# A nanobody against CcmA, one variant at a time

The target is the cell shape determination protein CcmA from Hyphomicrobiaceae, possibly a single domain of it. The binder is a 125-residue nanobody directed at a patch of β-strands and neighbouring loops. Every structure and effect on binding described here is a model's prediction, and none has been measured.

Target sequence: MREQAFYISADVRIGGSVITDNDVVVAGAVEGRITCRNLRIEPGAVITGDLIADEVDLAGIVRGNVFAHVLYLRSSCQVFGDIFHE

Starting nanobody: QVQLVESGGGSVQAGGSLRLSCAASGSTDSLALMGWFRQAPGKEREGVAALLKVIGKTYYADSVKGRFTVSLDNAKNTVYLQMNSLKPEDTALYYCAAADVVTLGRNPFDNIKYWGQGTQVTVSA

Modelled complex:
């Protein structure tokens, strides 16, 4: 069983990139790039920058491009950029 | 809960046009996708067209591209399917469908949660 996801809580704001081979869950804010395995962006989360992951589950706001093999777009999400999937 | 009610089916000669409507009621703000499936006699139900509401994009099956157009009236929570240049092979029971998630990179129709009762479209040669 793989390790637990890296969790960025709602009260956290990160300025910079998040780079990992594991899963990431974002409930807070990130101004920078996120590169990870599986990425979940929770309702209320705001990302300014690009998302690069194997799978992305989007329920929050992204201002940038999304690169993923599989993308799940929840009704609460907003994407201000382009989506690239394979 | 979401309820979907189709209308606008009927009979038409090949080359003709029909417009289907699907009114959604209930918790419609939760919907990420609305679209249309069809099932011809003896065949499996297949996805025809979808509107991916969260990103404002549309999807069409190859067999209907250029002939069918899906659109949405947000104020009425109503999705439409304009079917032009109809062929006998378009004859089917047409279902309105909806999902609370859009999946890209896989079949966008894999996560349908809500179905209408269906409206018959018959295209004669």
């Amino acid at each position: 069983m793989r390790e637990q996801a890296f969790y960025i809580s709602a009260d956290v704001r990160i300025g910079g990139s998040v780079i990992t081979d594991n899963d990431v869950v974002v409930a807070g804010a990130v101004e920078g790039r996120i590169t990870c395995r599986n990425l979940r962006i929770e309702p209320g989360a705001v990302i300014t920058g690009d998302l690069i992951a194997d799978e992305v589950d989007l329920a929050g706001i992204v201002r940038g491009n999304v690169f993923a093999h599989v993308l799940y777009l929840r009704s609460s999400c907003q994407v201000f950029g382009d989506i690239f999937h394979e | 809960q979401v309820q979907l009610v189709e209308s606008g089916g009927g009979s038409v000669q090949a080359g003709g046009s029909l417009r289907l409507s699907c009114a959604a009621s209930g918790s419609t703000d939760s919907l990420a996708l609305m679209g249309w499936f069809r099932q011809a006699p003896g065949k499996e139900r297949e996805g025809v067209a979808a509107l991916l509401k969260v990103i404002g994009k549309t999807y069409y099956a190859d067999s209907v591209k250029g002939r069918f157009t899906v659109s949405l009236d947000n104020a009425k929570n109503t999705v439409y399917l304009q079917m032009n240049s109809l062929k006998p092979e378009d004859t089917a029971l047409y279902y309105c469908a909806a999902a609370d998630v859009v999946t890209l990179g896989r079949n966008p129709f894999d996560n349908i949660k809500y179905w209408g009762q269906g409206t018959q479209v018959t295209v004669s040669a």

Residues are numbered sequentially along each chain, without an antibody numbering scheme. The target's site comprises strand residues Glu55, Val70, Leu71, Tyr72, Leu73, Ile83 and His85, and loop residues His69, Arg74, Ser75, Cys77 and Glu86.

At the start, the binder's CDR3 runs alongside the target's Leu71–Leu73 strand, joined to it by backbone hydrogen bonds. CDR1 meets target Ser75, and CDR2 meets target Leu73 and Ser75. Each variant is built on and compared with the parent, the best design up to that point.

## 1. D100E+V101W

Q: How does D100E+V101W, in CDR3, compare with the starting design?

A: It ranks lower, so the parent stays. Binder Glu100 only grazes target Arg74 and Ser75, as aspartate did, and Trp101 lies against target Tyr72 and Arg74, as valine did. Meanwhile, binder Arg106 loses its salt bridge to target Glu55. The added bulk may shift the loop, but neither mutation can be blamed individually.

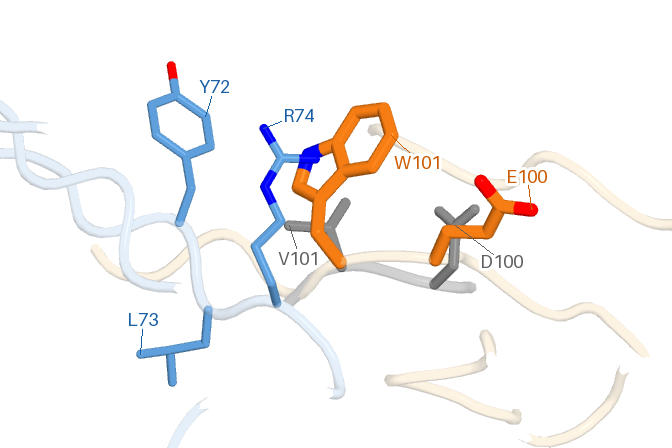
D100E+V101W near target Tyr72, Leu73 and Arg74, with old side chains in gray, new ones in orange and target residues in blue. In every panel, a dashed line is a polar contact in that particular model; the description keeps to bonds found in a majority of the models.

## 2. G105R

Q: What does G105R, in CDR3, do to predicted binding?

A: Predicted binding is greatly reduced, and the variant is dropped. Binder Gly105 makes a backbone hydrogen bond to target His85, whereas the arginine variant cannot be placed reliably on the target. This spot may need glycine's small size or its unusual backbone freedom.

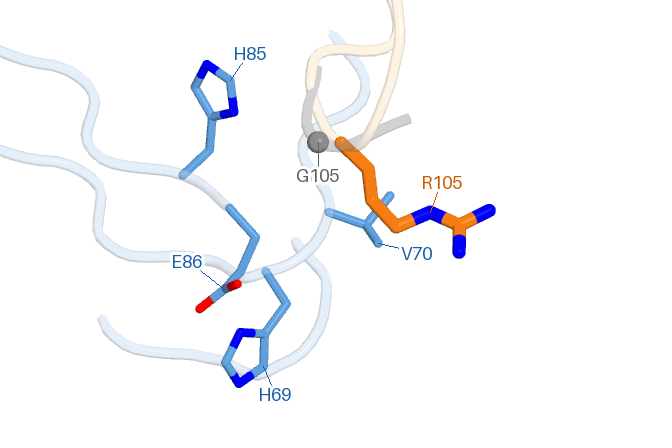
G105R with target His69, Val70, His85 and Glu86.

## 3. S30D+T103V

Q: How does S30D+T103V, spanning CDR1 and CDR3, fare?

A: It ranks higher and becomes the parent. Binder Ser30 had a backbone hydrogen bond to target Ser75, which Asp30 only brushes. Binder Val103 rests against target Tyr72, as threonine did. Replacing threonine's hydroxyl with a methyl plausibly suits that aromatic neighbour, though this variant cannot separate the two mutations.

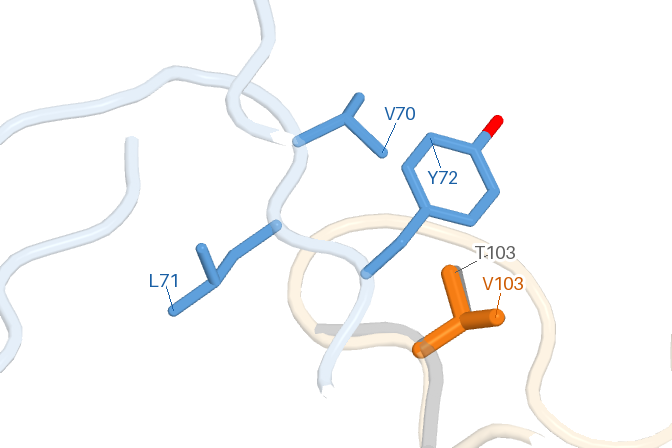
T103V with target Val70, Leu71 and Tyr72.

## 4. V102M

Q: Where does V102M, in CDR3, rank?

A: It scores below the parent and is set aside. Binder Met102 keeps valine's backbone hydrogen bonding and side-chain contact with target Leu73. However, binder Ala32 loses touch with target Ser75, and binder Val101 with target Leu73. The longer side chain may nudge its neighbours away.

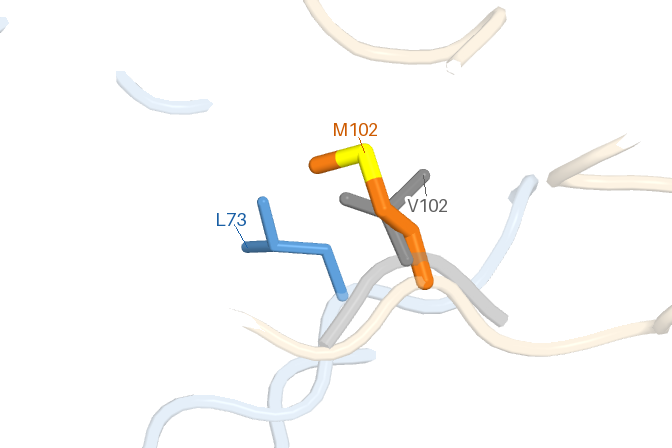
V102M beside target Leu73.

## 5. G105T

Q: What follows from G105T in CDR3?

A: Predicted affinity decreases sharply, and the glycine stays. In this parent, binder Gly105 lightly touches target His69, Val70 and His85, while Thr105 skims only His85. Binder Val54 gains contact with target Cys77, but binder Val101 leaves target Leu73, and binder Arg106 loses both its salt bridge to target Glu55 and its contact with target Val70. Even a modest side chain seems to disturb the loop.

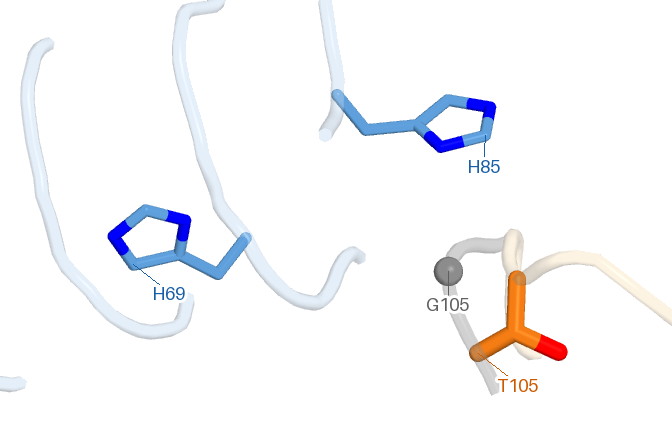
G105T with target His69 and His85.

## 6. V102K

Q: How does the CDR3 mutation V102K compare with the parent?

A: It ranks far lower and is discarded. Binder Val102 sits against target Leu73 and pairs with its backbone, but with lysine no dependable binding mode emerges. Lysine is long, like methionine, and also brings a charge next to a hydrophobic residue, which may explain the larger penalty.

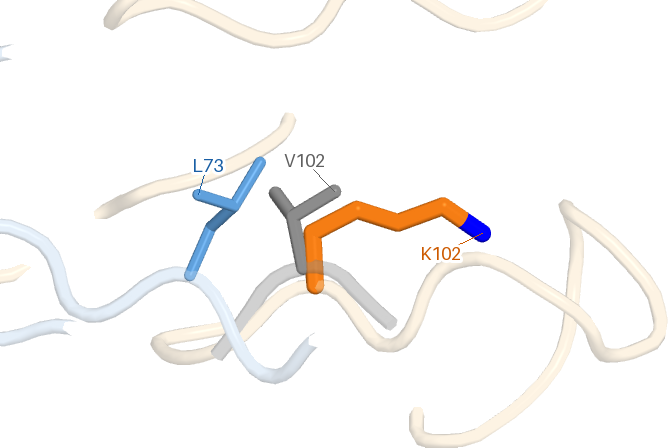
V102K beside target Leu73.

## 7. A32D

Q: What is the effect of A32D in CDR1?

A: Predicted binding is much reduced, leaving the parent in place. Binder Ala32 nestles against target Ser75, and with aspartate the modelled complex becomes uncertain. A larger, charged group may be hard to accommodate where only a methyl sat.

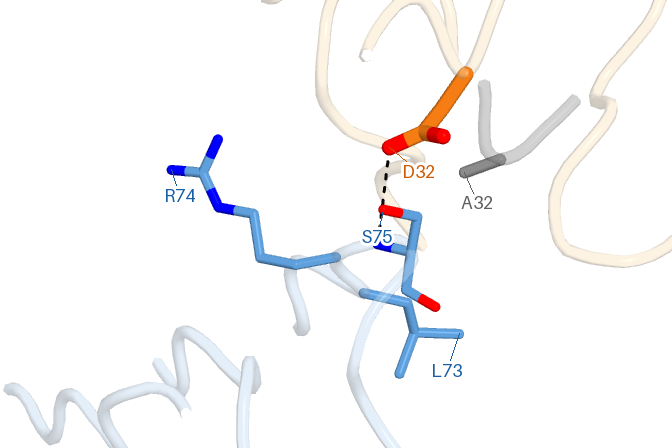
A32D with target Leu73, Arg74 and Ser75.

## 8. V102N

Q: What does V102N, in CDR3, do to predicted affinity?

A: Predicted affinity increases, and this variant is the new parent. Binder Asn102 keeps the backbone pairing with target Leu73 but gives up valine's side-chain packing. Binder Ala32 loses contact with target Ser75, while binder Asp100 gains a salt bridge to target Arg74. Taken with methionine and lysine, this suggests that compactness matters more than hydrophobicity at 102, perhaps by letting the loop settle.

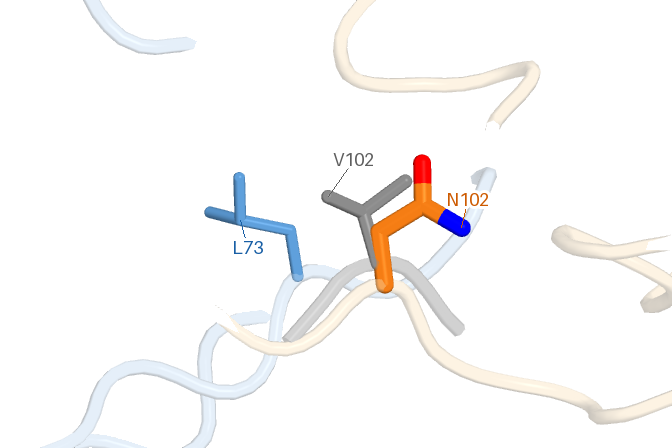
V102N beside target Leu73.

## 9. P108I

Q: How does P108I, further along CDR3, fare?

A: It scores above the parent and is carried forward. Neither proline nor isoleucine at binder position 108 touches the target consistently, so the contacts do not explain the gain. Removing proline's backbone constraint could help the loop indirectly.

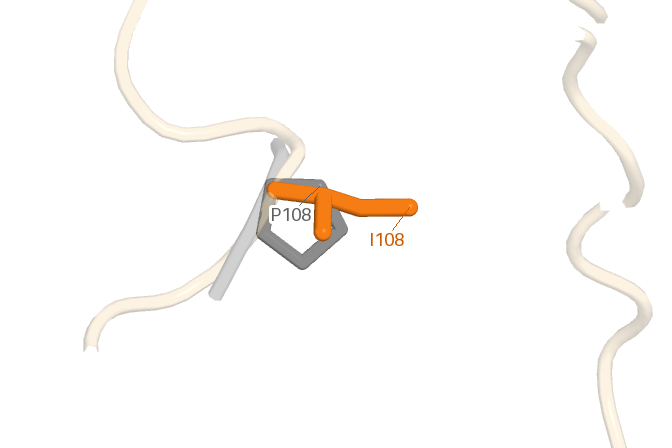
P108I, with no target residue close enough to be drawn.

## 10. R106V+N111G

Q: Where does R106V+N111G, in CDR3, rank?

A: It ranks lower, and neither mutation is kept. Binder Arg106 forms a salt bridge with target Glu55, hydrogen bonds to target Tyr72 and leans on target Val70. Valine retains only the Val70 contact. Binder Gly111 also loses asparagine's faint contact with target Tyr72. Losing arginine's polar interactions is the likelier cause, though it is not tested alone.

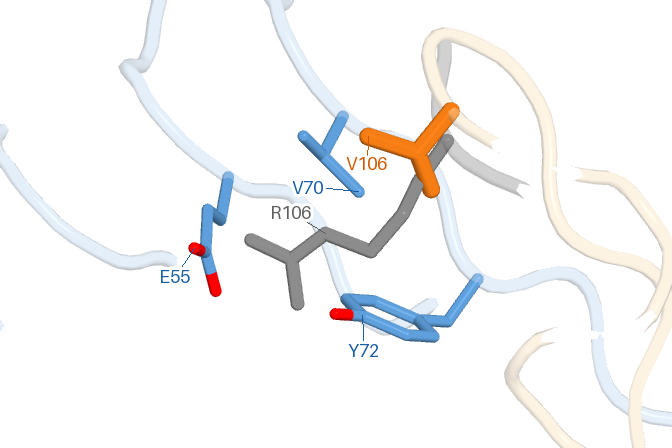
R106V with target Glu55, Val70 and Tyr72.

## 11. D100I+V103I

Q: What happens with D100I+V103I in CDR3?

A: Predicted affinity decreases steeply, so the parent stands. Binder Asp100 pairs with target Arg74 and binder Val103 lies against target Tyr72, but the variant has no trustworthy placement. Isoleucine cannot form the salt bridge at 100 and may crowd the tyrosine at 103. Either or both could be responsible.

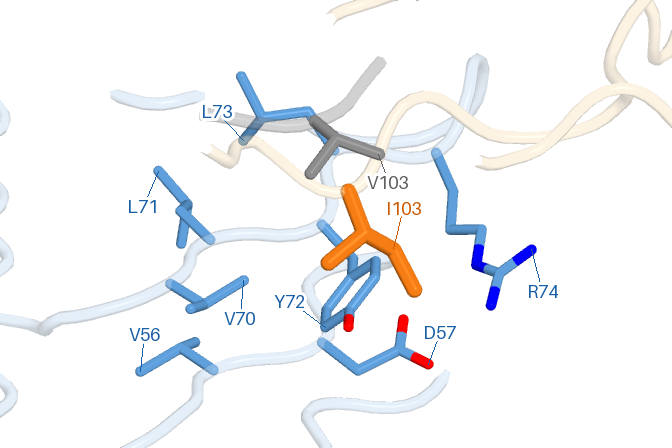
V103I, with the variant laid onto the parent's pose, near target Val70, Leu71, Tyr72, Leu73 and Arg74.

## 12. D30S+V103T

Q: How does D30S+V103T, which restores two starting residues, compare?

A: It scores far below the parent and is not kept. Binder Ser30 regains its backbone hydrogen bond to target Ser75, which aspartate only brushed, and binder Thr103 still meets target Tyr72. The result agrees with variant 3 and shows that an extra hydrogen bond need not mean a better design. The hydroxyl at 103 may be the liability, but the mutations again come together.

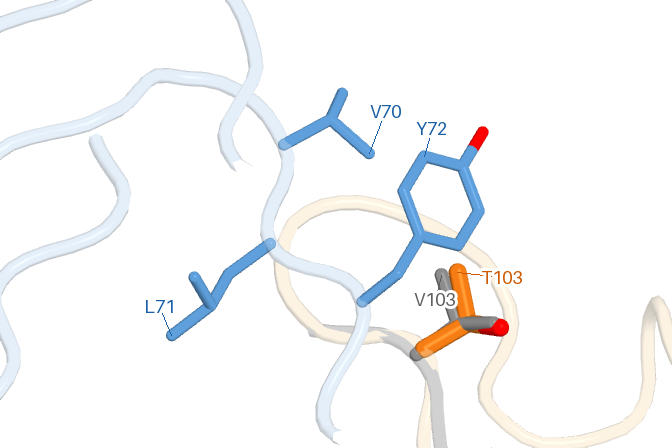
V103T with target Val70, Leu71 and Tyr72.

## 13. V101Q+V103L

Q: What does V101Q+V103L, in CDR3, do to predicted binding?

A: Predicted binding is strongly reduced, and both valines stay. Binder Val101 contacts target Tyr72, Leu73 and Arg74, and binder Val103 also contacts that tyrosine. The variant yields no convincing complex. Both mutations replace a compact, β-branched residue suited to strand geometry with a longer one, although their separate effects are unknown.

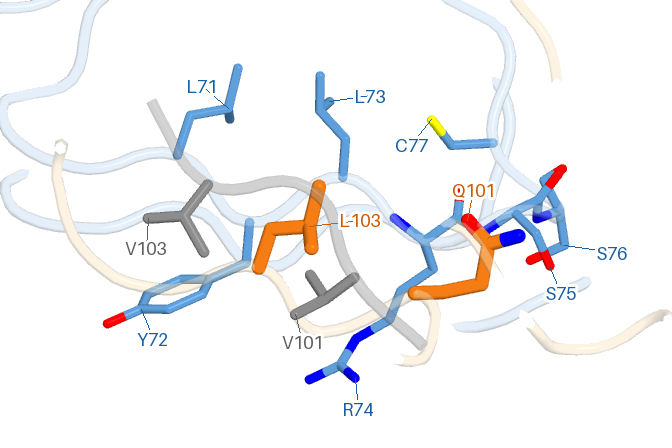
V101Q+V103L, with the variant laid onto the parent's pose, along target residues Leu71 to Cys77.

## 14. L104I

Q: How does L104I, in CDR3, fare?

A: Predicted binding is essentially unchanged, so the parent is retained. Binder Leu104 pairs with the backbone of target Leu71 and fits against target Leu71, Ile83 and His85. Isoleucine keeps the backbone pairing and the Ile83 and His85 contacts, but trades packing with Leu71 for Leu73. Binder Val101 loses contact with target Leu73. This largely hydrophobic patch appears to accept either shape.

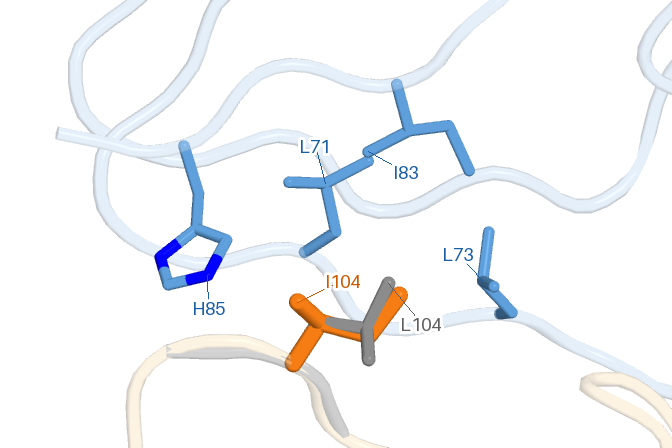
L104I with target Leu71, Leu73, Ile83 and His85.

## 15. L104V

Q: Where does L104V, in CDR3, rank?

A: It ranks about level with the parent, which keeps its leucine. Binder Val104 preserves the backbone pairing with target Leu71, but of leucine's side-chain contacts only target His85 remains. Binder Val101 again loses touch with target Leu73. Backbone pairing may matter more here than filling the patch.

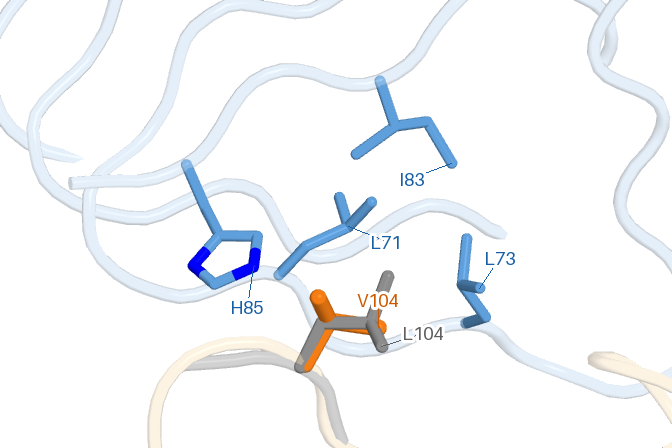
L104V with target Leu71, Leu73, Ile83 and His85.

## 16. G105T

Q: What does G105T do in the current parent?

A: It scores far below the parent and is dropped. Binder Gly105 lies lightly against target His69, Val70, His85 and Glu86. Threonine hydrogen bonds to the backbone of target His69 and presses against target His85 and Glu86. These added contacts do not explain the loss, but all the substitutions at 105 fit a need for glycine's small size or flexibility.

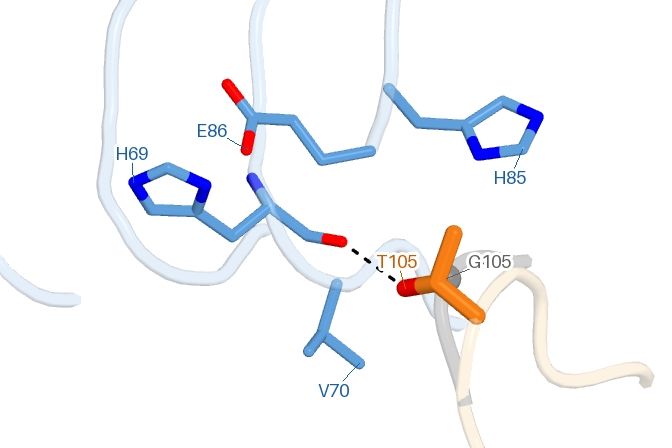
G105T with target His69, Val70, His85 and Glu86.

## 17. V103T

Q: What is the effect of V103T alone in CDR3?

A: Predicted affinity decreases markedly, and the valine stays. Binder Val103 rests on target Tyr72, whereas the threonine variant cannot be positioned with confidence. This isolates position 103 and suggests that T103V contributed to the gain in variant 3. The two side chains are nearly the same size, so polarity is the likely difference.

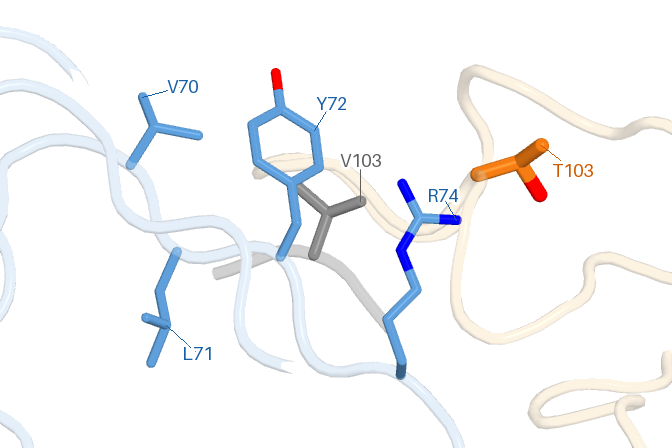
V103T, with the variant laid onto the parent's pose, near target Val70, Leu71, Tyr72 and Arg74.

## The best design

The best design is variant 9, which carries S30D+V102N+T103V+P108I. It ranks far higher than the start, and its interface is predicted with confidence.

Final nanobody: QVQLVESGGGSVQAGGSLRLSCAASGSTDDLALMGWFRQAPGKEREGVAALLKVIGKTYYADSVKGRFTVSLDNAKNTVYLQMNSLKPEDTALYYCAAADVNVLGRNIFDNIKYWGQGTQVTVSA

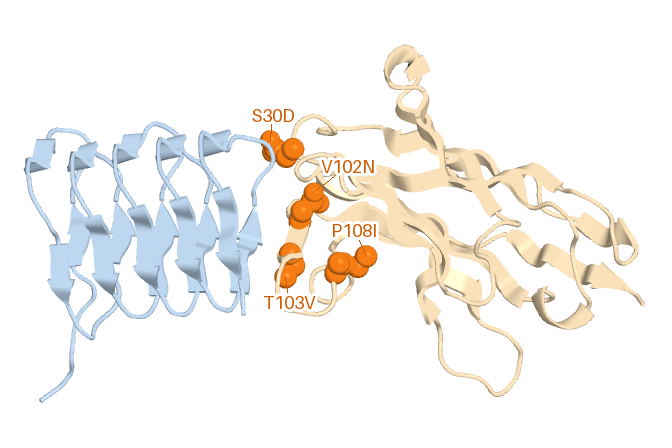
The final complex, with the target in pale blue, the binder in pale orange and side chains that differ from the start as orange spheres.

## What this target wants from a binder

The predictions favor a CDR3 that pairs with the target's strand, with binder positions 102 and 104 hydrogen bonding to the backbones of target Leu73 and Leu71. Binder Val101 and Val103 flank target Tyr72, and Val54 in CDR2 covers target Leu73 and Ser75. Salt bridges mark both ends of the pairing, from binder Asp100 to target Arg74 and from binder Arg106 to target Glu55. Those charged residues and Val101 are changed only in double mutants, so their individual worth is less certain.

Elsewhere in the binder, the predictions favor compact asparagine at 102, nonpolar valine at 103 and glycine at 105. Leucine, isoleucine and valine serve about equally at 104. Isoleucine is preferred to proline at 108, despite making no steady contact, and the separate value of Asp30 is unknown.

The predictions argue against long side chains at 102, threonine at 103, aspartate at 32, and arginine or threonine in place of Gly105. Every variant that enlarges 101 or 103 also ranks lower, though always with a second mutation.